Biochemist: The target is a MalT-like TPR region domain-containing protein from Desulfovibrionaceae: MCVAKEIGALSKAGMAAMAEGNYMNAEFMMHQAIRRAEQLGVDTYTAKLKNNYGIILNLQGKNQEAATYFDDALTTITRTIGTENKLYRVIEANLHDARTAQV

The starting design is a 77-residue minibinder: MTAREKKIIAAVLALLDNRVRSELKTFLKRLTASELAVVGRVVNGRIATSDPRVRLTDEEAKLFEEVYGEVIEEAAQ

The predicted pose of the binder on its target:
Amino acid sequence: MCVAKEIGALSKAGMAAMAEGNYMNAEFMMHQAIRRAEQLGVDTYTAKLKNNYGIILNLQGKNQEAATYFDDALTTITRTIGTENKLYRVIEANLHDARTAQV
Amino acid sequence: MTAREKKIIAAVLALLDNRVRSELKTFLKRLTASELAVVGRVVNGRIATSDPRVRLTDEEAKLFEEVYGEVIEEAAQ
């Protein structure tokens, strides 16, 4: 089985679970996708997965944990493709929102 | 916007970015009428904006308009 296809299937299942409000399964599936992507060293794709994971955590009220994942993803995006792109702006906004929600 | 509304917007934008039609519809159907109204206002702003780093692609816009319309119509039944 192609590892990239396996990561995609886990990510899709996680987003479907999120859409249904099944946040425990969403968290589990997305976390597995992240771990597999990290093992392959596919940095930009891993950052997208971490952003989605942070969104799932935020929807559960786990704002501080979400901020950790957004910050990590933002650092990776900055290092790999820089700050002048849509992905950076999306993650930056999510990080800000997660941090301000803690108050 | 409230913290919850911001989280909802982030989720909608992620679902549009991934082009996951049925999941987007499922998510929107769980929202209250007030939340759905906020989504409409914010996302339509992303369709109308001239800023290419914020603006939705034509594919994302078409997807949202179709799915959002379906959800609104079904809620009116």

Where do they meet?

Structural biologist: The binder's first helix runs past target Met15, Met18, Lys48, Ile55, Asn58, Leu59, Asn63 and Asp97. Its second helix covers target Ala16, Ala19, Glu20 and Tyr23, and a loop approaches target Arg89. These structures and all changes in binding are computed predictions, unconfirmed by measurement.

Biochemist: Each variant is built on the best design so far, the incumbent, and compared with it. What does A11M do?

Structural biologist: It is predicted to bind far worse. Binder Ala11, in the first helix, rests against target Met18. The variant cannot be placed reliably on the target, so I can only infer that the longer side chain lacks room.

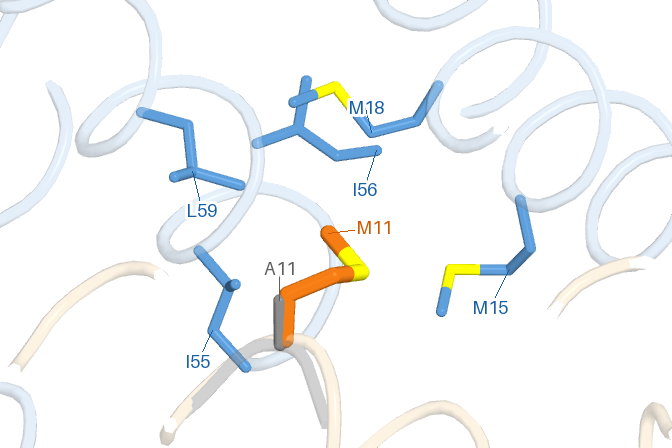
A11M, with the old side chain in gray, the new one in orange, and target Met15, Met18, Ile55, Ile56 and Leu59 in blue. In every panel, a dashed line is a polar contact in that particular model; only those that persist from model to model count as bonds in the text.

Biochemist: And A11L, at the same position?

Structural biologist: Predicted binding is again far worse, and no dependable model of the complex emerges. Leucine suits target Met18 chemically, which suggests that its bulk is the problem. Alanine stays.

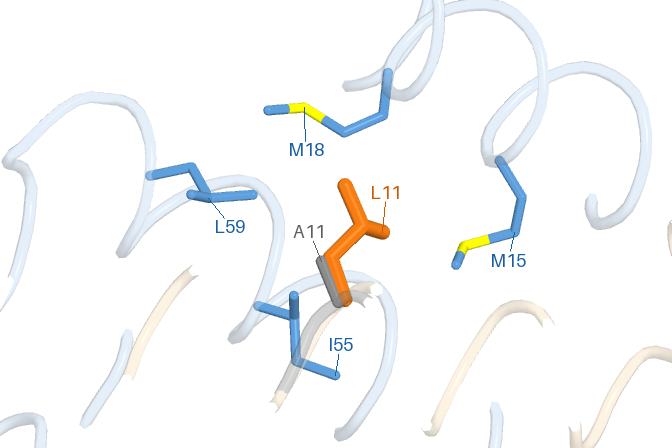
A11L beside target Met15, Met18, Ile55 and Leu59.

Biochemist: What about V54L, in the binder's loop?

Structural biologist: Binding is predicted to stay about the same. Valine has no lasting contact with the target, and leucine only grazes target Arg89, probably burying too little surface to matter. The incumbent stands.

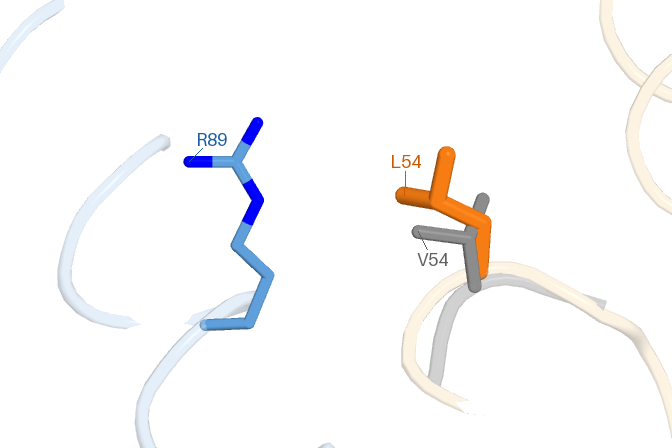
V54L near target Arg89.

Biochemist: How does A10H fare in the first helix?

Structural biologist: It is predicted to bind worse. Binder Ala10 lies against target Ile55. Histidine keeps that contact, touches target Asn94 and hydrogen-bonds to both Asn94 and Asp97, while binder Lys6 gains a salt bridge to that aspartate. These gains don't explain the result, though stripping water from a polar ring may cost more than its new bonds repay.

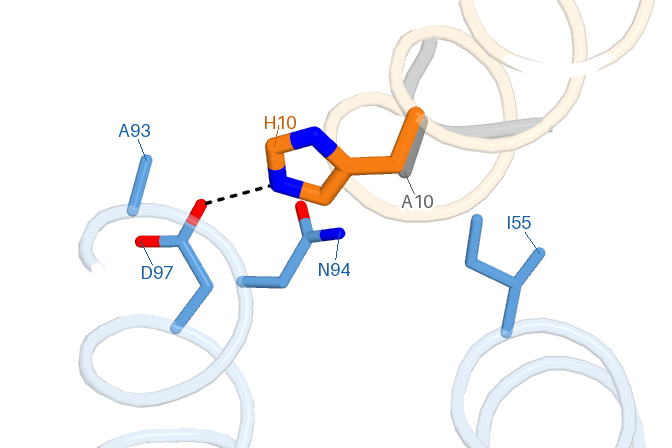
A10H with target Ile55, Ala93, Asn94 and Asp97.

Biochemist: What happens with R53K in the loop?

Structural biologist: Predicted binding hardly changes. Binder Arg53 leans on target Arg89, bringing like charges together. Lysine instead forms a salt bridge with target Glu84, and binder Val54 settles against Arg89. That looks more favorable, but it yields no clear advantage, so the mutation is left behind.

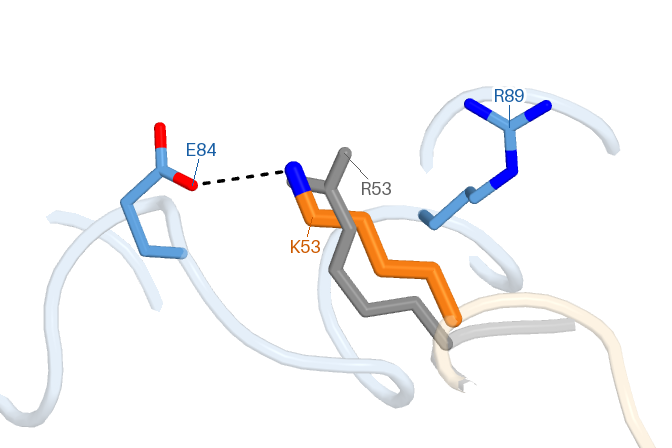
R53K with target Glu84 and Arg89.

Biochemist: E23K reverses a charge in the second helix. What follows?

Structural biologist: The variant is predicted to bind worse. Binder Glu23 contacts target Ala16 and Ala19. Lysine keeps Ala16 and pairs with target Glu20, but leaves Ala19, as does binder Thr26, while binder Leu15 picks it up. Perhaps the salt bridge cannot make up for the altered fit around that alanine.

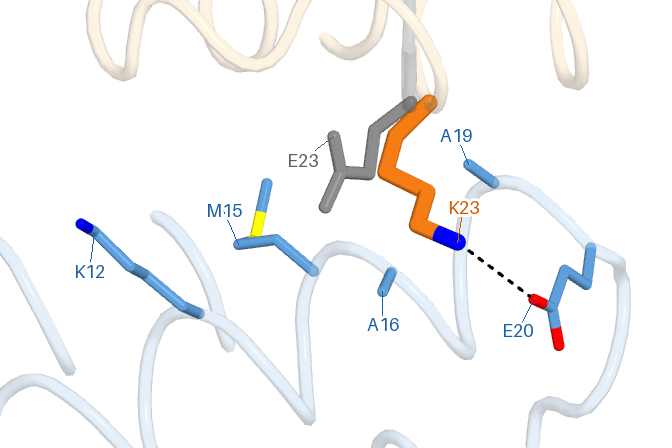
E23K among target Lys12, Met15, Ala16, Ala19 and Glu20.

Biochemist: And R30I, further along that helix?

Structural biologist: Far worse binding is predicted. Binder Arg30 lies against target Glu20 and hydrogen-bonds to target Tyr23 and the backbone of Ala19. Isoleucine has neither the reach nor the side-chain donors to do that. This is a plausible cause, although the variant's position on the target is too uncertain to read contacts from.

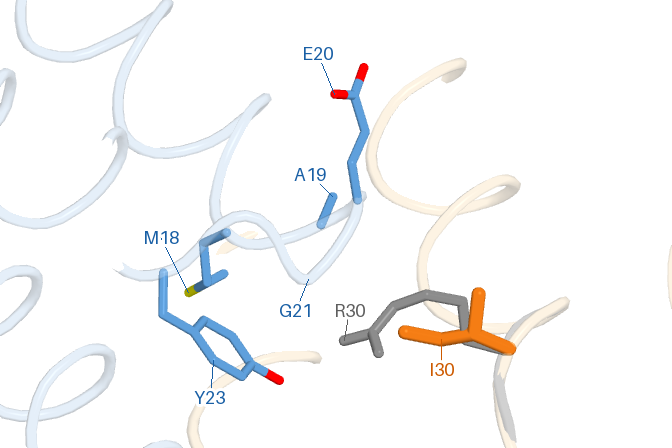
R30I with target Met18, Ala19, Glu20, Gly21 and Tyr23.

Biochemist: What does A10I do?

Structural biologist: It is predicted to bind far worse, with no trustworthy arrangement of the complex. The binder's contact with target Ile55 might seem to invite a larger hydrophobic group. But both isoleucine and histidine trail alanine, so I infer that this spot favors a small side chain.

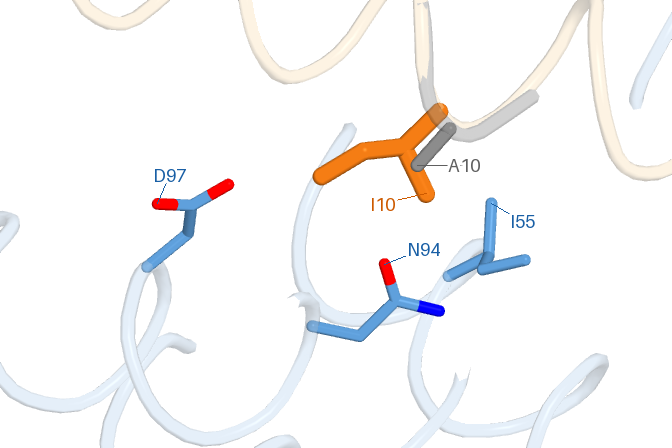
A10I beside target Ile55, Asn94 and Asp97.

Biochemist: How about K7E, in the first helix?

Structural biologist: That variant is expected to bind far worse. Binder Lys7 stretches along target Asn58 and Leu59, hydrogen-bonding to the Asn58 backbone and to Asn63. Glutamate still touches Asn58 and bonds to Asn63, but loses Leu59 and the backbone bond; binder Thr26 also leaves target Ala19. A shorter, acidic side chain cannot donate to a backbone carbonyl, which probably contributes to the drop.

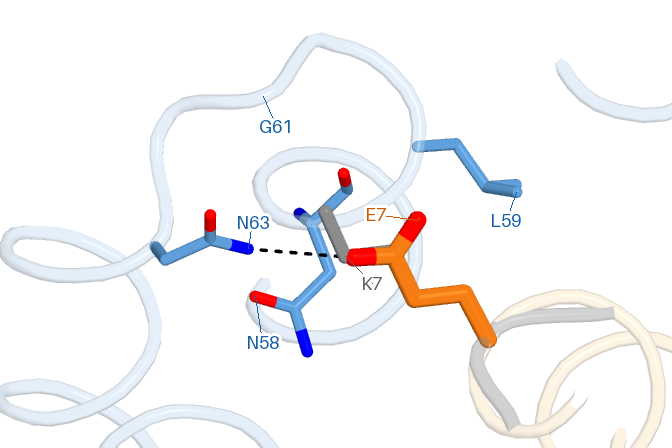
K7E with target Asn58, Leu59, Gly61 and Asn63.

Biochemist: What comes of T26Y, in the second helix?

Structural biologist: The prediction is worse binding. Tyrosine touches target Ala19 and Glu20 just as threonine does, and binder Leu15 gains contact with Ala19. The ring finds no new partner, but the contacts offer no clear reason for the decline.

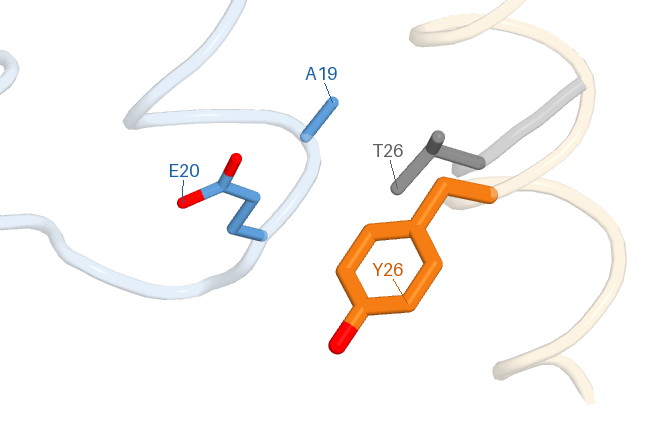
T26Y beside target Ala19 and Glu20.

Biochemist: And E60R, in the fourth helix?

Structural biologist: It is predicted to bind worse, so the starting design remains the incumbent. Binder Glu60 brushes target Lys86, whereas arginine makes no persistent contact. Charges act over a distance, so replacing an acid with a base near that lysine may turn attraction into repulsion.

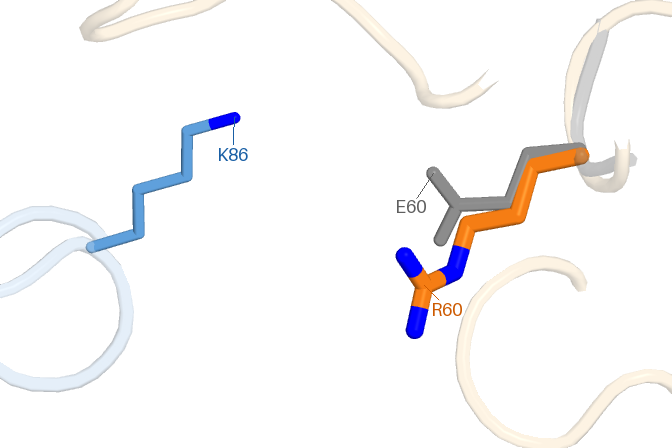
E60R near target Lys86.

Biochemist: What does R53Y do in the loop?

Structural biologist: This variant is predicted to bind better and becomes the incumbent. Where arginine met only the like-charged target Arg89, tyrosine spreads across target Glu84, Asn85 and Arg89. Binder Asp51 also gains a salt bridge to Arg89. A broad, neutral ring plausibly adds packing while removing a positive charge that lysine would retain.

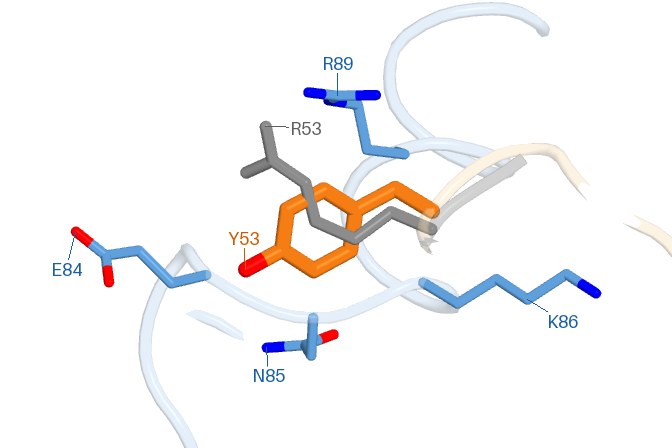
R53Y with target Glu84, Asn85, Lys86 and Arg89.

Biochemist: With binder Tyr53 carried forward, how does R30S compare?

Structural biologist: It is expected to bind worse. In this incumbent, binder Arg30 bonds to the backbone of target Ala19 and rests on Glu20, while serine holds no stable contact. Serine can donate a hydrogen bond, so polarity without reach seems insufficient. Arginine is kept.

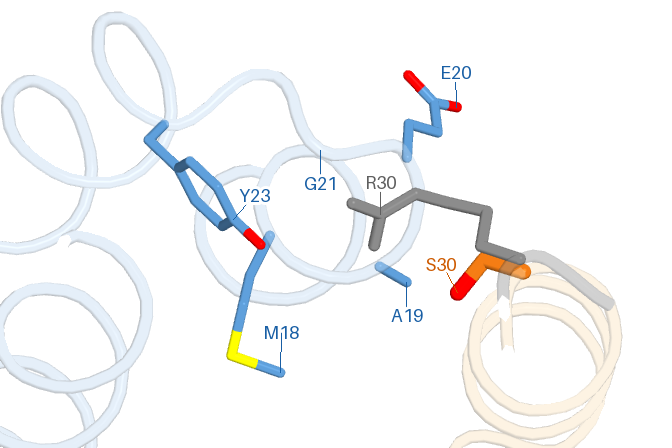
R30S with target Met18, Ala19, Glu20, Gly21 and Tyr23.

Biochemist: What about R19G, in the loop between the binder's first two helices?

Structural biologist: Better binding is predicted, and Gly19 joins Tyr53 in the incumbent. Neither arginine nor glycine steadily touches the target. Nearby, binder Glu23 takes over from binder Leu15 in contacting target Met15. Glycine may let the loop turn more easily and reseat the helices, but the contacts alone don't establish a cause.

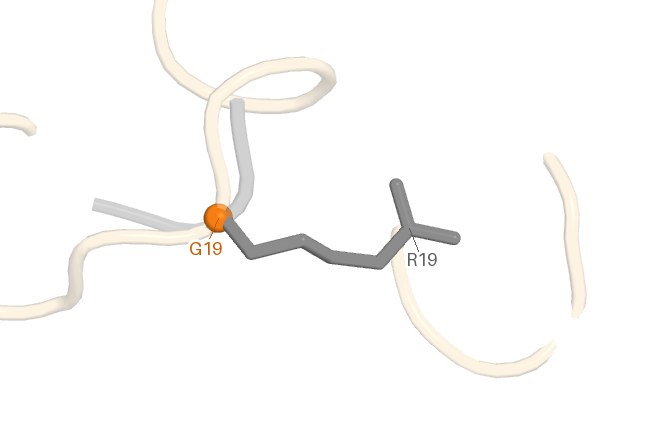
R19G, with no target residue close enough to be drawn.

Biochemist: And V20L, next door?

Structural biologist: It is predicted to bind about as well as the incumbent, so valine stays. Binder Val20 has no regular partner on the target, while leucine reaches target Lys12 and Met15. Binder Leu15 regains Met15, but binder Glu23 loses it, and binder Arg30 loses the bond to target Tyr23 that it makes in the current incumbent. The gains and losses may cancel.

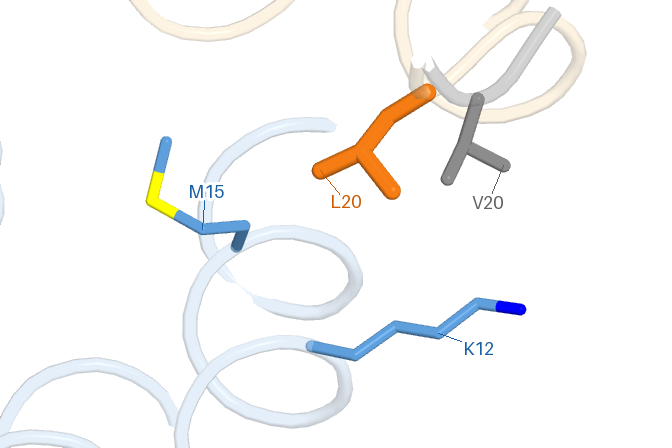
V20L beside target Lys12 and Met15.

Biochemist: What happens with Y53K?

Structural biologist: Predicted binding gets worse. Lysine gives up tyrosine's contacts with target Glu84 and Asn85 and sits against the positive Arg89, whose salt bridge to binder Asp51 disappears. The pairing with Glu84 modelled for R53K is absent here. This supports the idea that a neutral ring suits the patch better than either basic residue, and tyrosine remains.

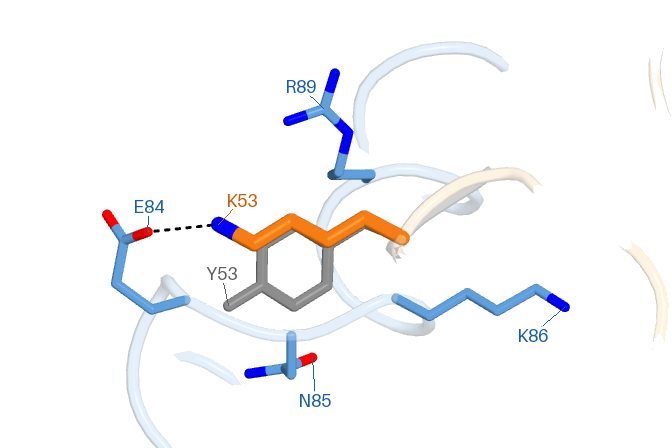
Y53K with target Glu84, Asn85, Lys86 and Arg89.

Biochemist: How does A11M fare on the incumbent carrying Gly19 and Tyr53?

Structural biologist: It is predicted to bind far worse here too. Binder Ala11 only skims target Met18, Ile55 and Leu59, and methionine presses against them all. However, binder Leu15 loses target Met18, and binder Glu23 loses target Met15. The larger side chain appears to make its own contacts by wedging other residues away.

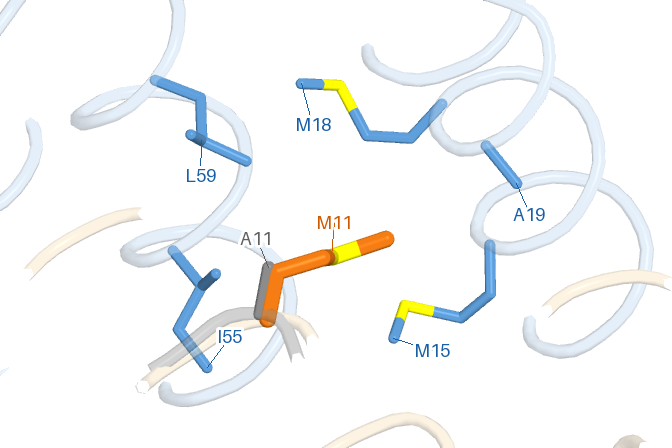
A11M among target Met15, Met18, Ala19, Ile55 and Leu59.

Biochemist: Which design comes out best overall?

Structural biologist: The one carrying R53Y and R19G, which is predicted to bind far better than the start and has a confidently modelled interface.

Its sequence is: MTAREKKIIAAVLALLDNGVRSELKTFLKRLTASELAVVGRVVNGRIATSDPYVRLTDEEAKLFEEVYGEVIEEAAQ

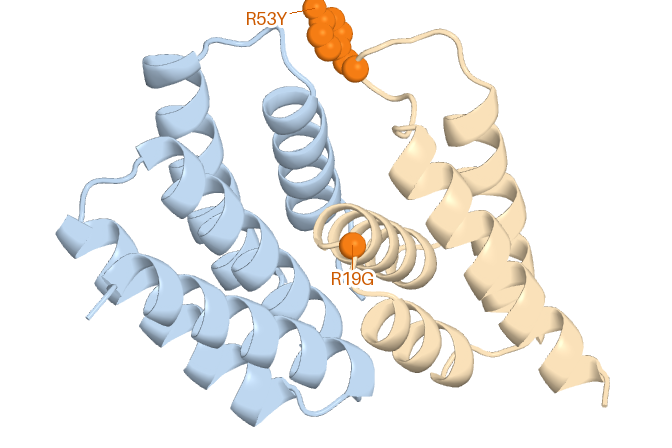
The whole final complex, with the target in pale blue, the binder in pale orange, and the R19G and R53Y positions as orange spheres.

Biochemist: So what does this target want from a binder?

Structural biologist: The predictions favor long hydrogen-bond donors that reach the target's backbone: binder Lys7 at target Asn58, and binder Arg30 at target Ala19. They also favor alanine at binder positions 10 and 11, facing target Ile55 and Met18, where every larger replacement tried fares worse. Binder Glu23 and Thr26 are preferred to lysine and tyrosine, respectively. Binder Leu15 and Phe27 supply hydrophobic contacts, and binder Asp17 pairs with target Lys48, though no variant tests these.

Around target Arg89, the predictions favor a neutral aromatic at binder position 53, with acids nearby. In the final model, binder Asp51 pairs with target Arg89 and binder Glu60 with target Lys86. Glycine is favored over arginine at binder position 19, apparently through an indirect effect.

They argue against bulk at binder positions 10 and 11, shorter side chains at 30, an acid at 7, and positive charge at 23, 53 or 60. An added contact is not enough reason to keep a mutation, since several variants gain one without any improvement in predicted binding.